The target was an N-acetyltransferase from Pseudidiomarina.

Target sequence: MQTDLTIRQARAADVPQLEALERNTYALEGYPSALFYQAIAQWPEFTIVATKSNRVLGYLLAAPGTNSELWIMSLLIDSMARGQGIGAVLVKHLINHISQSPSKFKHLKLSVSPTNLAAIALYQKMGFSTQNQIDDFLGPGEPRLIMRY

Starting antibody Fv, numbered sequentially along each chain (H: marks heavy, L: light, and target residues have no prefix): VH: DVQLQESGPSLVKPSQTLSLTCSVTGDSIKDNAWSWIRKFPGNRLEYMGYVISENNAYYNPSLKSRISITRDTSKNQYYLDLNSVTTEDTATYYCANGELEYWGQGTLVTVSA VL: DIVLTQSPATLSVTPGNSVSLSCRASQSVSNYLHWYQQKSHESPRLLIKAASTRESGIPSRFSGSGSGTDFTLSINSVETEDFGMYFCQQSKSLPFTFGGGTKLEIK

The two are predicted to dock like this:
């Protein structure tokens, strides 16, 4: 991993770059900027960016759920920065963070497209295991694999 | 430099099992997804399935229960088994990584009596 | 399964001219559409990933465009080494599927 990579909580000033990453990857299906502003205000510790010289190379967004669950809602790496292990660094940062406050969350979970094989392999490497698949989890025709740490 | 190479018989009789090996060099198969694809005469390509770490696998429903994809991390190899073959299974078989970026050279398997 | 229909099936071109190859999906694949070149007796070679991202080492004369259901691979100033088969492939939905291919041949 490059030594000049910074992992930190996102700030409101980062949101234009987060929106650009979403738009470049998902076009009209990406998260709106309003979600990032809300997440930074409500869960500042669970919106994490990887930066180099003020450029956001990737981010992880997590949110608390029911039953003492924390869900990774998005993990997205700039296409020009992929293959450098940034995704693993972001996930490890979150895992380390929650392990230092173990009474709040019993489970770390995520959903991932069954076709996103690189993401599935990354999560398995990080210690997640597949629990089940839910058809239409993100709406009609959007099946998701549910994985847990 | 990741390299994949298919190996196995070039001729299989109908009703037998087609068994192929993909040998991977230049990286470990342990932490990645690995695929099998075949190309029929007439240039039709078919995605057959994948295997991921801890024996998590996907098989194209068109192959029903005939297909199995497995791996051996100690040998850095993964495998295709296709049961009860017919002449319609004659194709060039390719191994590739999960995102289909790196492909083996392909091996022609003919199913004939 | 998502069906990918490529047109034309065969495209004859004089080197130096430009061409466009079409791929149409039976339902939206967003930008999860990829382009491959396959020459005789070779394995497929990834040219364009995610509709428009050119892979490392691919000449700049290759470009991709489109989203949803309609995609185009463009080759500006075709060179003799470009002749062969071209396939599109979608990764939006399992099973992954390929188009029937376009054969690019010398006129």

All structures and changes in binding described here came from computation, not from measurement.

The first mutant carried L:Ser91Asn in CDR-L3, where the serine's backbone made a hydrogen bond to Thr115 in a target loop. Predicted binding was essentially unchanged, and the starting design stayed the running best. The asparagine only grazed Thr115, which suggested that the original hydrogen bond contributed little.

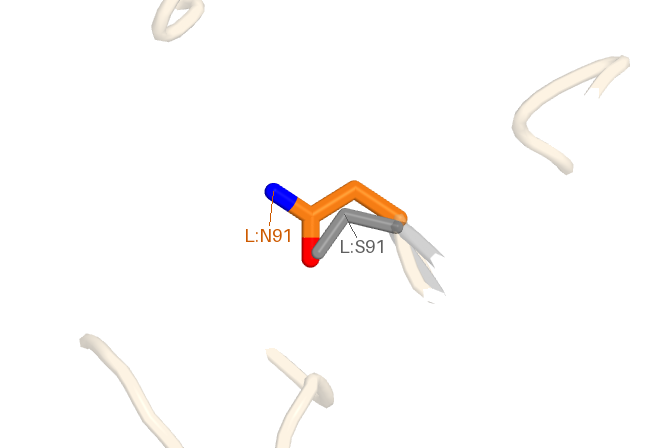
L:Ser91Asn, with no target residue near enough to draw; close-ups show the old side chain in gray, the new one in orange and target residues in blue. Each close-up shows one of several predicted models, with close polar atoms joined by dashes; the text goes by what most predictions agree on, which may be fewer bonds.

H:Gly98Asp changed a CDR-H3 glycine that made faint contact with Leu117 on a target helix. This edit was predicted to weaken binding greatly and was dropped. The mutant could not be placed reliably on the target. A carboxylate beside a leucine may have been costly to bury, or the loop may have needed glycine's small size and flexibility.

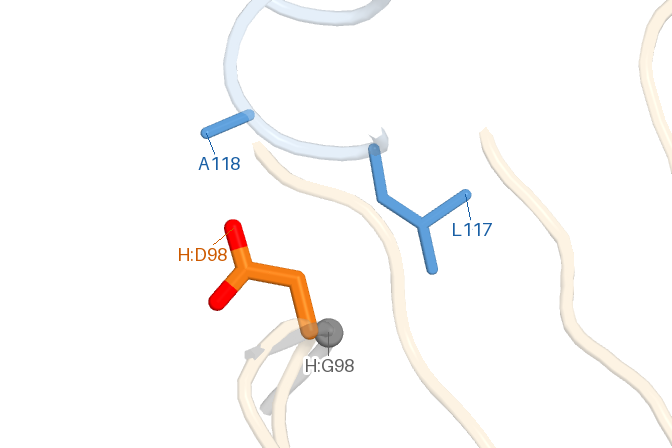
H:Gly98Asp with target Leu117 and Ala118.

The next mutant combined H:Tyr50Trp, H:Ser53Arg and H:Glu99Ile. In CDR-H2, H:Tyr50 lay against Leu117 and H:Ser53 brushed Gln124, while H:Glu99 in CDR-H3 just reached Ala118. The combination was expected to be a much weaker binder and was set aside. No dependable model of the complex emerged. Added bulk and altered charge were both plausible causes, but no single edit could be blamed.

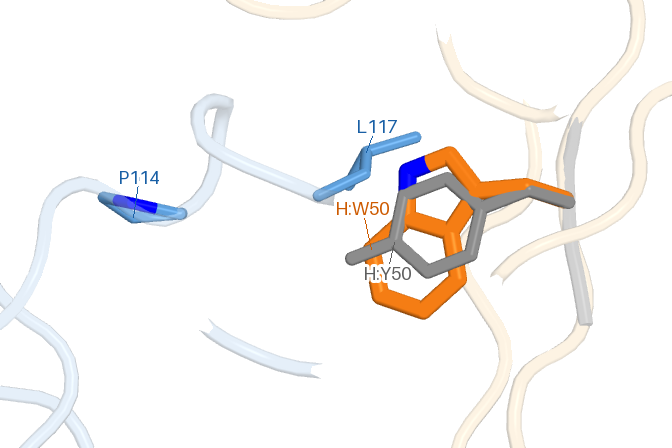
H:Tyr50Trp, overlaid on the earlier pose, with target Pro114 and Leu117.

L:Leu94Tyr replaced a CDR-L3 leucine that rested against Pro114 and Thr115 of the target loop. A large loss of binding was predicted, so the leucine stayed. The mutant's position on the target was uncertain. The longer, rigid tyrosine perhaps did not fit a space that suited an aliphatic side chain.

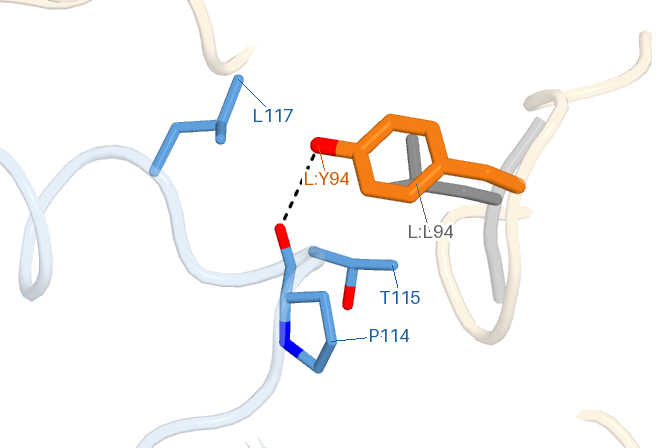
L:Leu94Tyr with target Pro114, Thr115 and Leu117.

In CDR-H1, H:Asn32Trp altered a residue in marginal contact with Ala121 on the helix. It was predicted to weaken binding, leaving the starting design as the running best. There was no trustworthy bound structure to inspect, although the large indole may have crowded the helix or distorted its own loop.

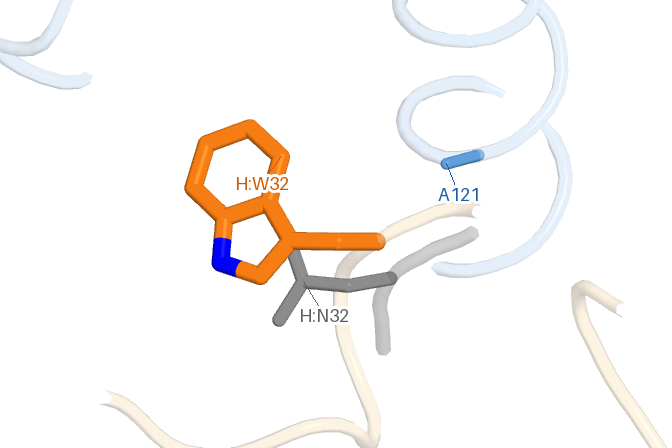
H:Asn32Trp with target Ala121.

H:Asn56Tyr changed a CDR-H2 asparagine that only skimmed Gln124 and Thr130. This mutant was expected to be a much stronger binder and became the running best. The tyrosine lay across Thr130 and Leu145 on the target's strands and hydrogen-bonded to Gln133. Elsewhere, H:Asp31 settled against Gln124 and bonded to it through its own backbone, and H:Tyr50 gained a hydrogen bond to the backbone of Pro114. The ring probably covered strand surface that asparagine was too short to reach, while its hydroxyl suited the neighbouring glutamine.

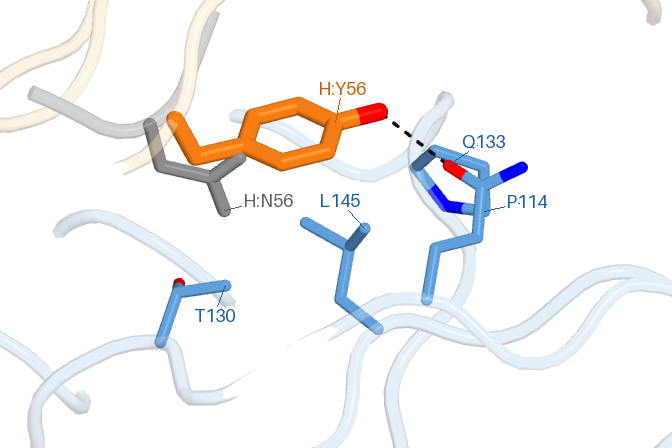
H:Asn56Tyr, with the old binder overlaid on the new pose, beside target Pro114, Thr130, Gln133 and Leu145.

On that background, H:Tyr50Arg replaced the tyrosine that now both contacted Leu117 and bonded to the Pro114 backbone. The edit was predicted to weaken binding sharply and was not kept. No reliable pose was found. Arginine can donate hydrogen bonds, but it probably made a poor substitute for an aromatic ring in such nonpolar surroundings.

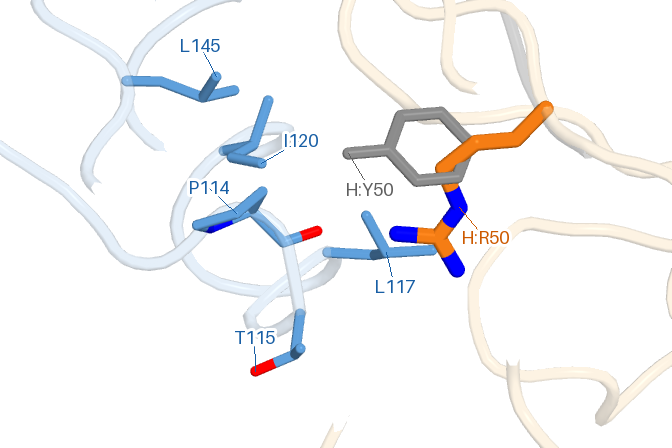
H:Tyr50Arg, overlaid on the earlier pose, with target Pro114, Thr115, Leu117, Ile120 and Leu145.

H:Ile52Met altered a CDR-H2 residue whose side chain met Ile120 and whose backbone bonded to Gln124. The mutant was expected to be a weaker binder than the running best, so the isoleucine was retained. Methionine preserved those interactions and also leaned on Gln124, and the backbone of H:Lys30 gained a hydrogen bond to that glutamine. However, H:Asp31 lost its hold on Gln124, and H:Glu99 lost contact with Ala118. The longer, unbranched side chain may have shifted how the neighbouring loops sat on the helix.

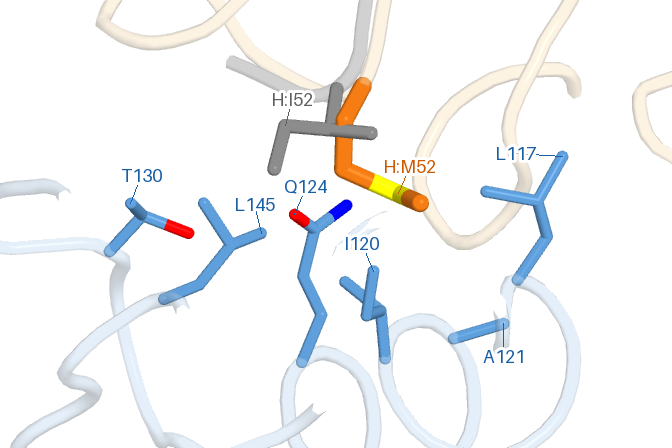
H:Ile52Met with target Leu117, Ile120, Ala121, Gln124, Thr130 and Leu145.

H:Ala33Pro changed a CDR-H1 alanine that sat against Leu117. It was predicted to leave binding about the same, and the running best did not change. Proline touched Ala121 as well as Leu117, and H:Tyr56 drew against Gln133, but H:Asp31 gave up its interactions with Gln124. These gains and losses seemed to cancel.

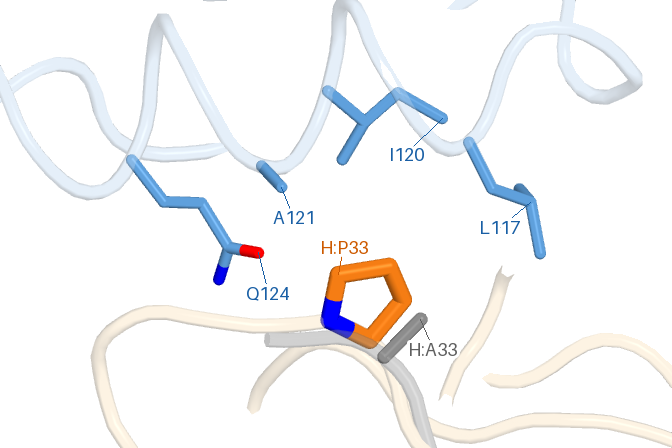
H:Ala33Pro with target Leu117, Ile120, Ala121 and Gln124.

H:Asp31Asn, H:Ala33Pro and H:Ile52Val were then made together. In the running best, H:Asp31 contacted Gln124 and Lys125, H:Ala33 contacted Leu117, and H:Ile52 contacted Ile120; the backbones of H:Asp31 and H:Ile52 also bonded to Gln124. The trio was predicted to strengthen binding, and all three edits were carried forward.

H:Asn31 kept only the Lys125 contact, while H:Pro33 spanned Leu117, Ile120 and Ala121. H:Val52 kept the backbone bond to Gln124 and touched Thr130 in place of Ile120. The backbones of H:Lys30 and H:Asn32 gained hydrogen bonds to Gln124, and H:Asn32 also bonded to Lys125. CDR-H1 appeared to have found a better fit along the helix. Since proline alone had been neutral, the gain probably needed at least one of the other edits, but their shares could not be separated.

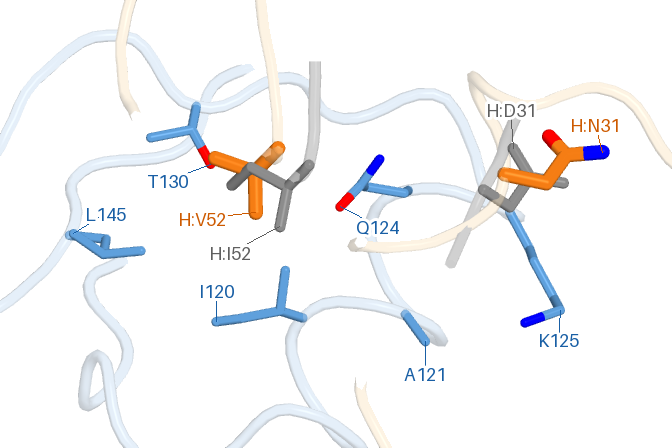
H:Ile52Val and H:Asp31Asn with target Ile120, Ala121, Gln124, Lys125, Thr130 and Leu145.

Another mutant combined H:Ile29Arg, H:Tyr50Trp and L:Ser93Ala. H:Ile29 in CDR-H1 had no consistent target contact, H:Tyr50 engaged Pro114 and Leu117, and L:Ser93 in CDR-L3 lightly touched Thr115. A far weaker binder was expected, and none of the edits was kept. The complex could not be modelled with confidence. Tryptophan at H:50 was suspect because it also appeared in the earlier triple mutant with a large predicted loss, but it was never tried alone. Arginine at H:29 could also have disturbed the fold of CDR-H1.

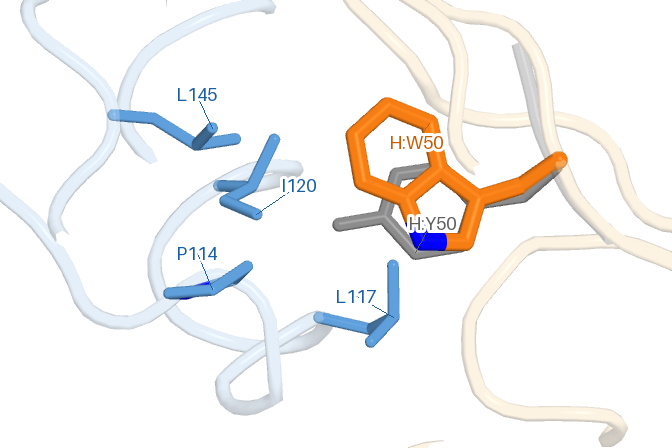
H:Tyr50Trp, overlaid on the earlier pose, with target Pro114, Leu117, Ile120 and Leu145.

L:Ser91Met returned to the CDR-L3 serine, which by now only brushed Thr115. No appreciable change in binding was predicted, so the serine remained. Methionine reached Leu117, but this added nonpolar contact brought no evident benefit. Together with the asparagine result, this suggested a tolerant position that contributed little.

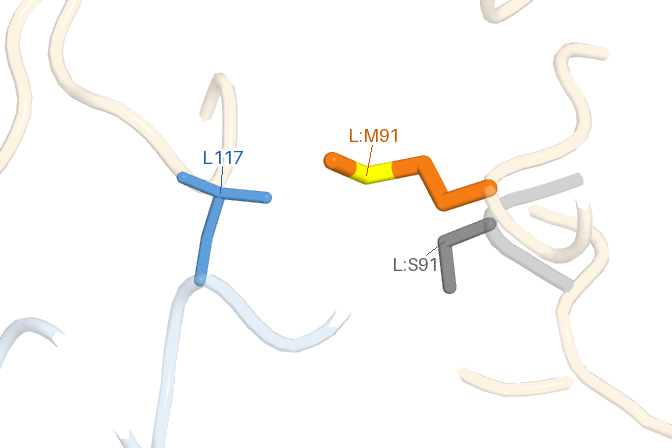
L:Ser91Met with target Leu117.

H:Ser53Asp changed a CDR-H2 serine that hydrogen-bonded to the backbone of Thr130. The edit was predicted to strengthen binding, and this mutant took over as the running best. Aspartate kept that bond, added one to the threonine's side chain and fitted closely against it. H:Asn55 also came against Thr130, and H:Val52 gained contact with Ile120 and Gln124, although H:Asn32 lost its bonds to Gln124 and Lys125. A short carboxylate can accept hydrogen bonds from both a backbone amide and a hydroxyl, which probably anchored the loop more firmly to the strand.

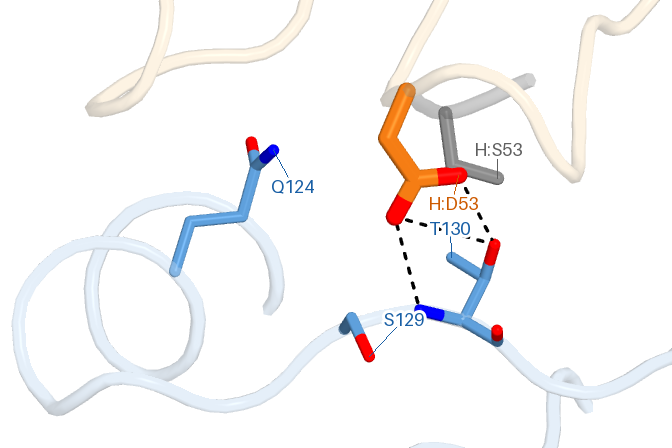
H:Ser53Asp with target Gln124, Ser129 and Thr130.

H:Val52Pro replaced the valine that lay among Ile120, Gln124 and Thr130 and bonded to Gln124 through its backbone. This mutant was expected to be a weaker binder and was not adopted. Proline kept the backbone bond but lost the side-chain packing, and H:Asn55 pulled back from Thr130. A new bond from the H:Asn31 backbone to Lys125 apparently did not compensate. Taken with the methionine result, this suggested that the space between helix and strand suited a compact, branched side chain.

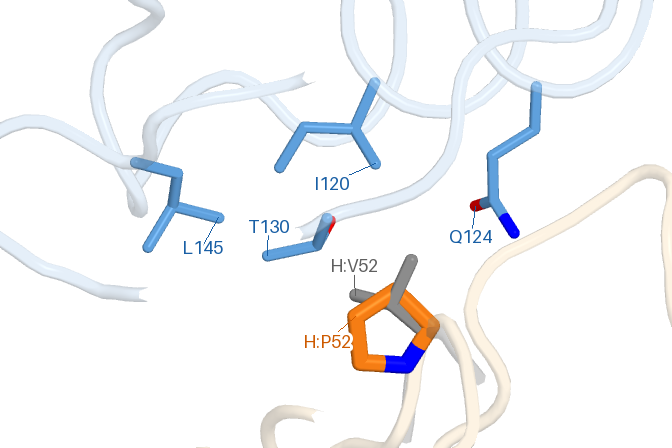
H:Val52Pro with target Ile120, Gln124, Thr130 and Leu145.

The best design overall carried H:Asp31Asn, H:Ala33Pro, H:Ile52Val, H:Ser53Asp and H:Asn56Tyr, with the light chain unchanged. It was expected to be a much stronger binder than the starting design, and its interface was modelled with confidence.

Final sequence: VH: DVQLQESGPSLVKPSQTLSLTCSVTGDSIKNNPWSWIRKFPGNRLEYMGYVVDENYAYYNPSLKSRISITRDTSKNQYYLDLNSVTTEDTATYYCANGELEYWGQGTLVTVSA VL: DIVLTQSPATLSVTPGNSVSLSCRASQSVSNYLHWYQQKSHESPRLLIKAASTRESGIPSRFSGSGSGTDFTLSINSVETEDFGMYFCQQSKSLPFTFGGGTKLEIK

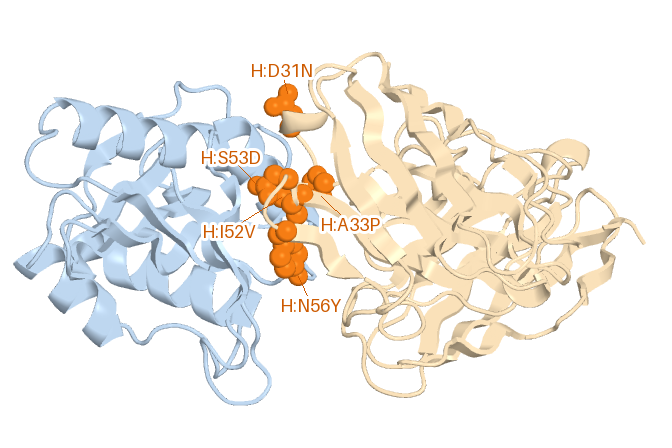
The whole final complex, with the target in pale blue, the binder in pale orange and side chains that differ from the start as orange spheres.

The predictions favored a binder that covered the nonpolar helix face around Leu117, Ile120 and Ala121 and extended onto the neighbouring strands. The clearest gains came on those strands: tyrosine at H:56 offered a ring to Thr130 and Leu145 and a hydrogen bond to Gln133, and aspartate at H:53 gripped Thr130. Along the helix, the preferred arrangement had a small nonpolar residue at H:33, a branched one such as valine at H:52, and backbone hydrogen bonds to Gln124. Around Pro114, Thr115 and Leu117, the predictions favored keeping H:Tyr50 and L:Leu94; L:Phe96 also contacted this patch but was never varied.

They disfavored charge next to Leu117 at H:50 or H:98, large aromatics at H:32 or L:94, and methionine or proline at H:52. Extra contact alone was not enough, as L:91 showed. Larger side chains were favored where they reached the strand surface with chemistry to match it.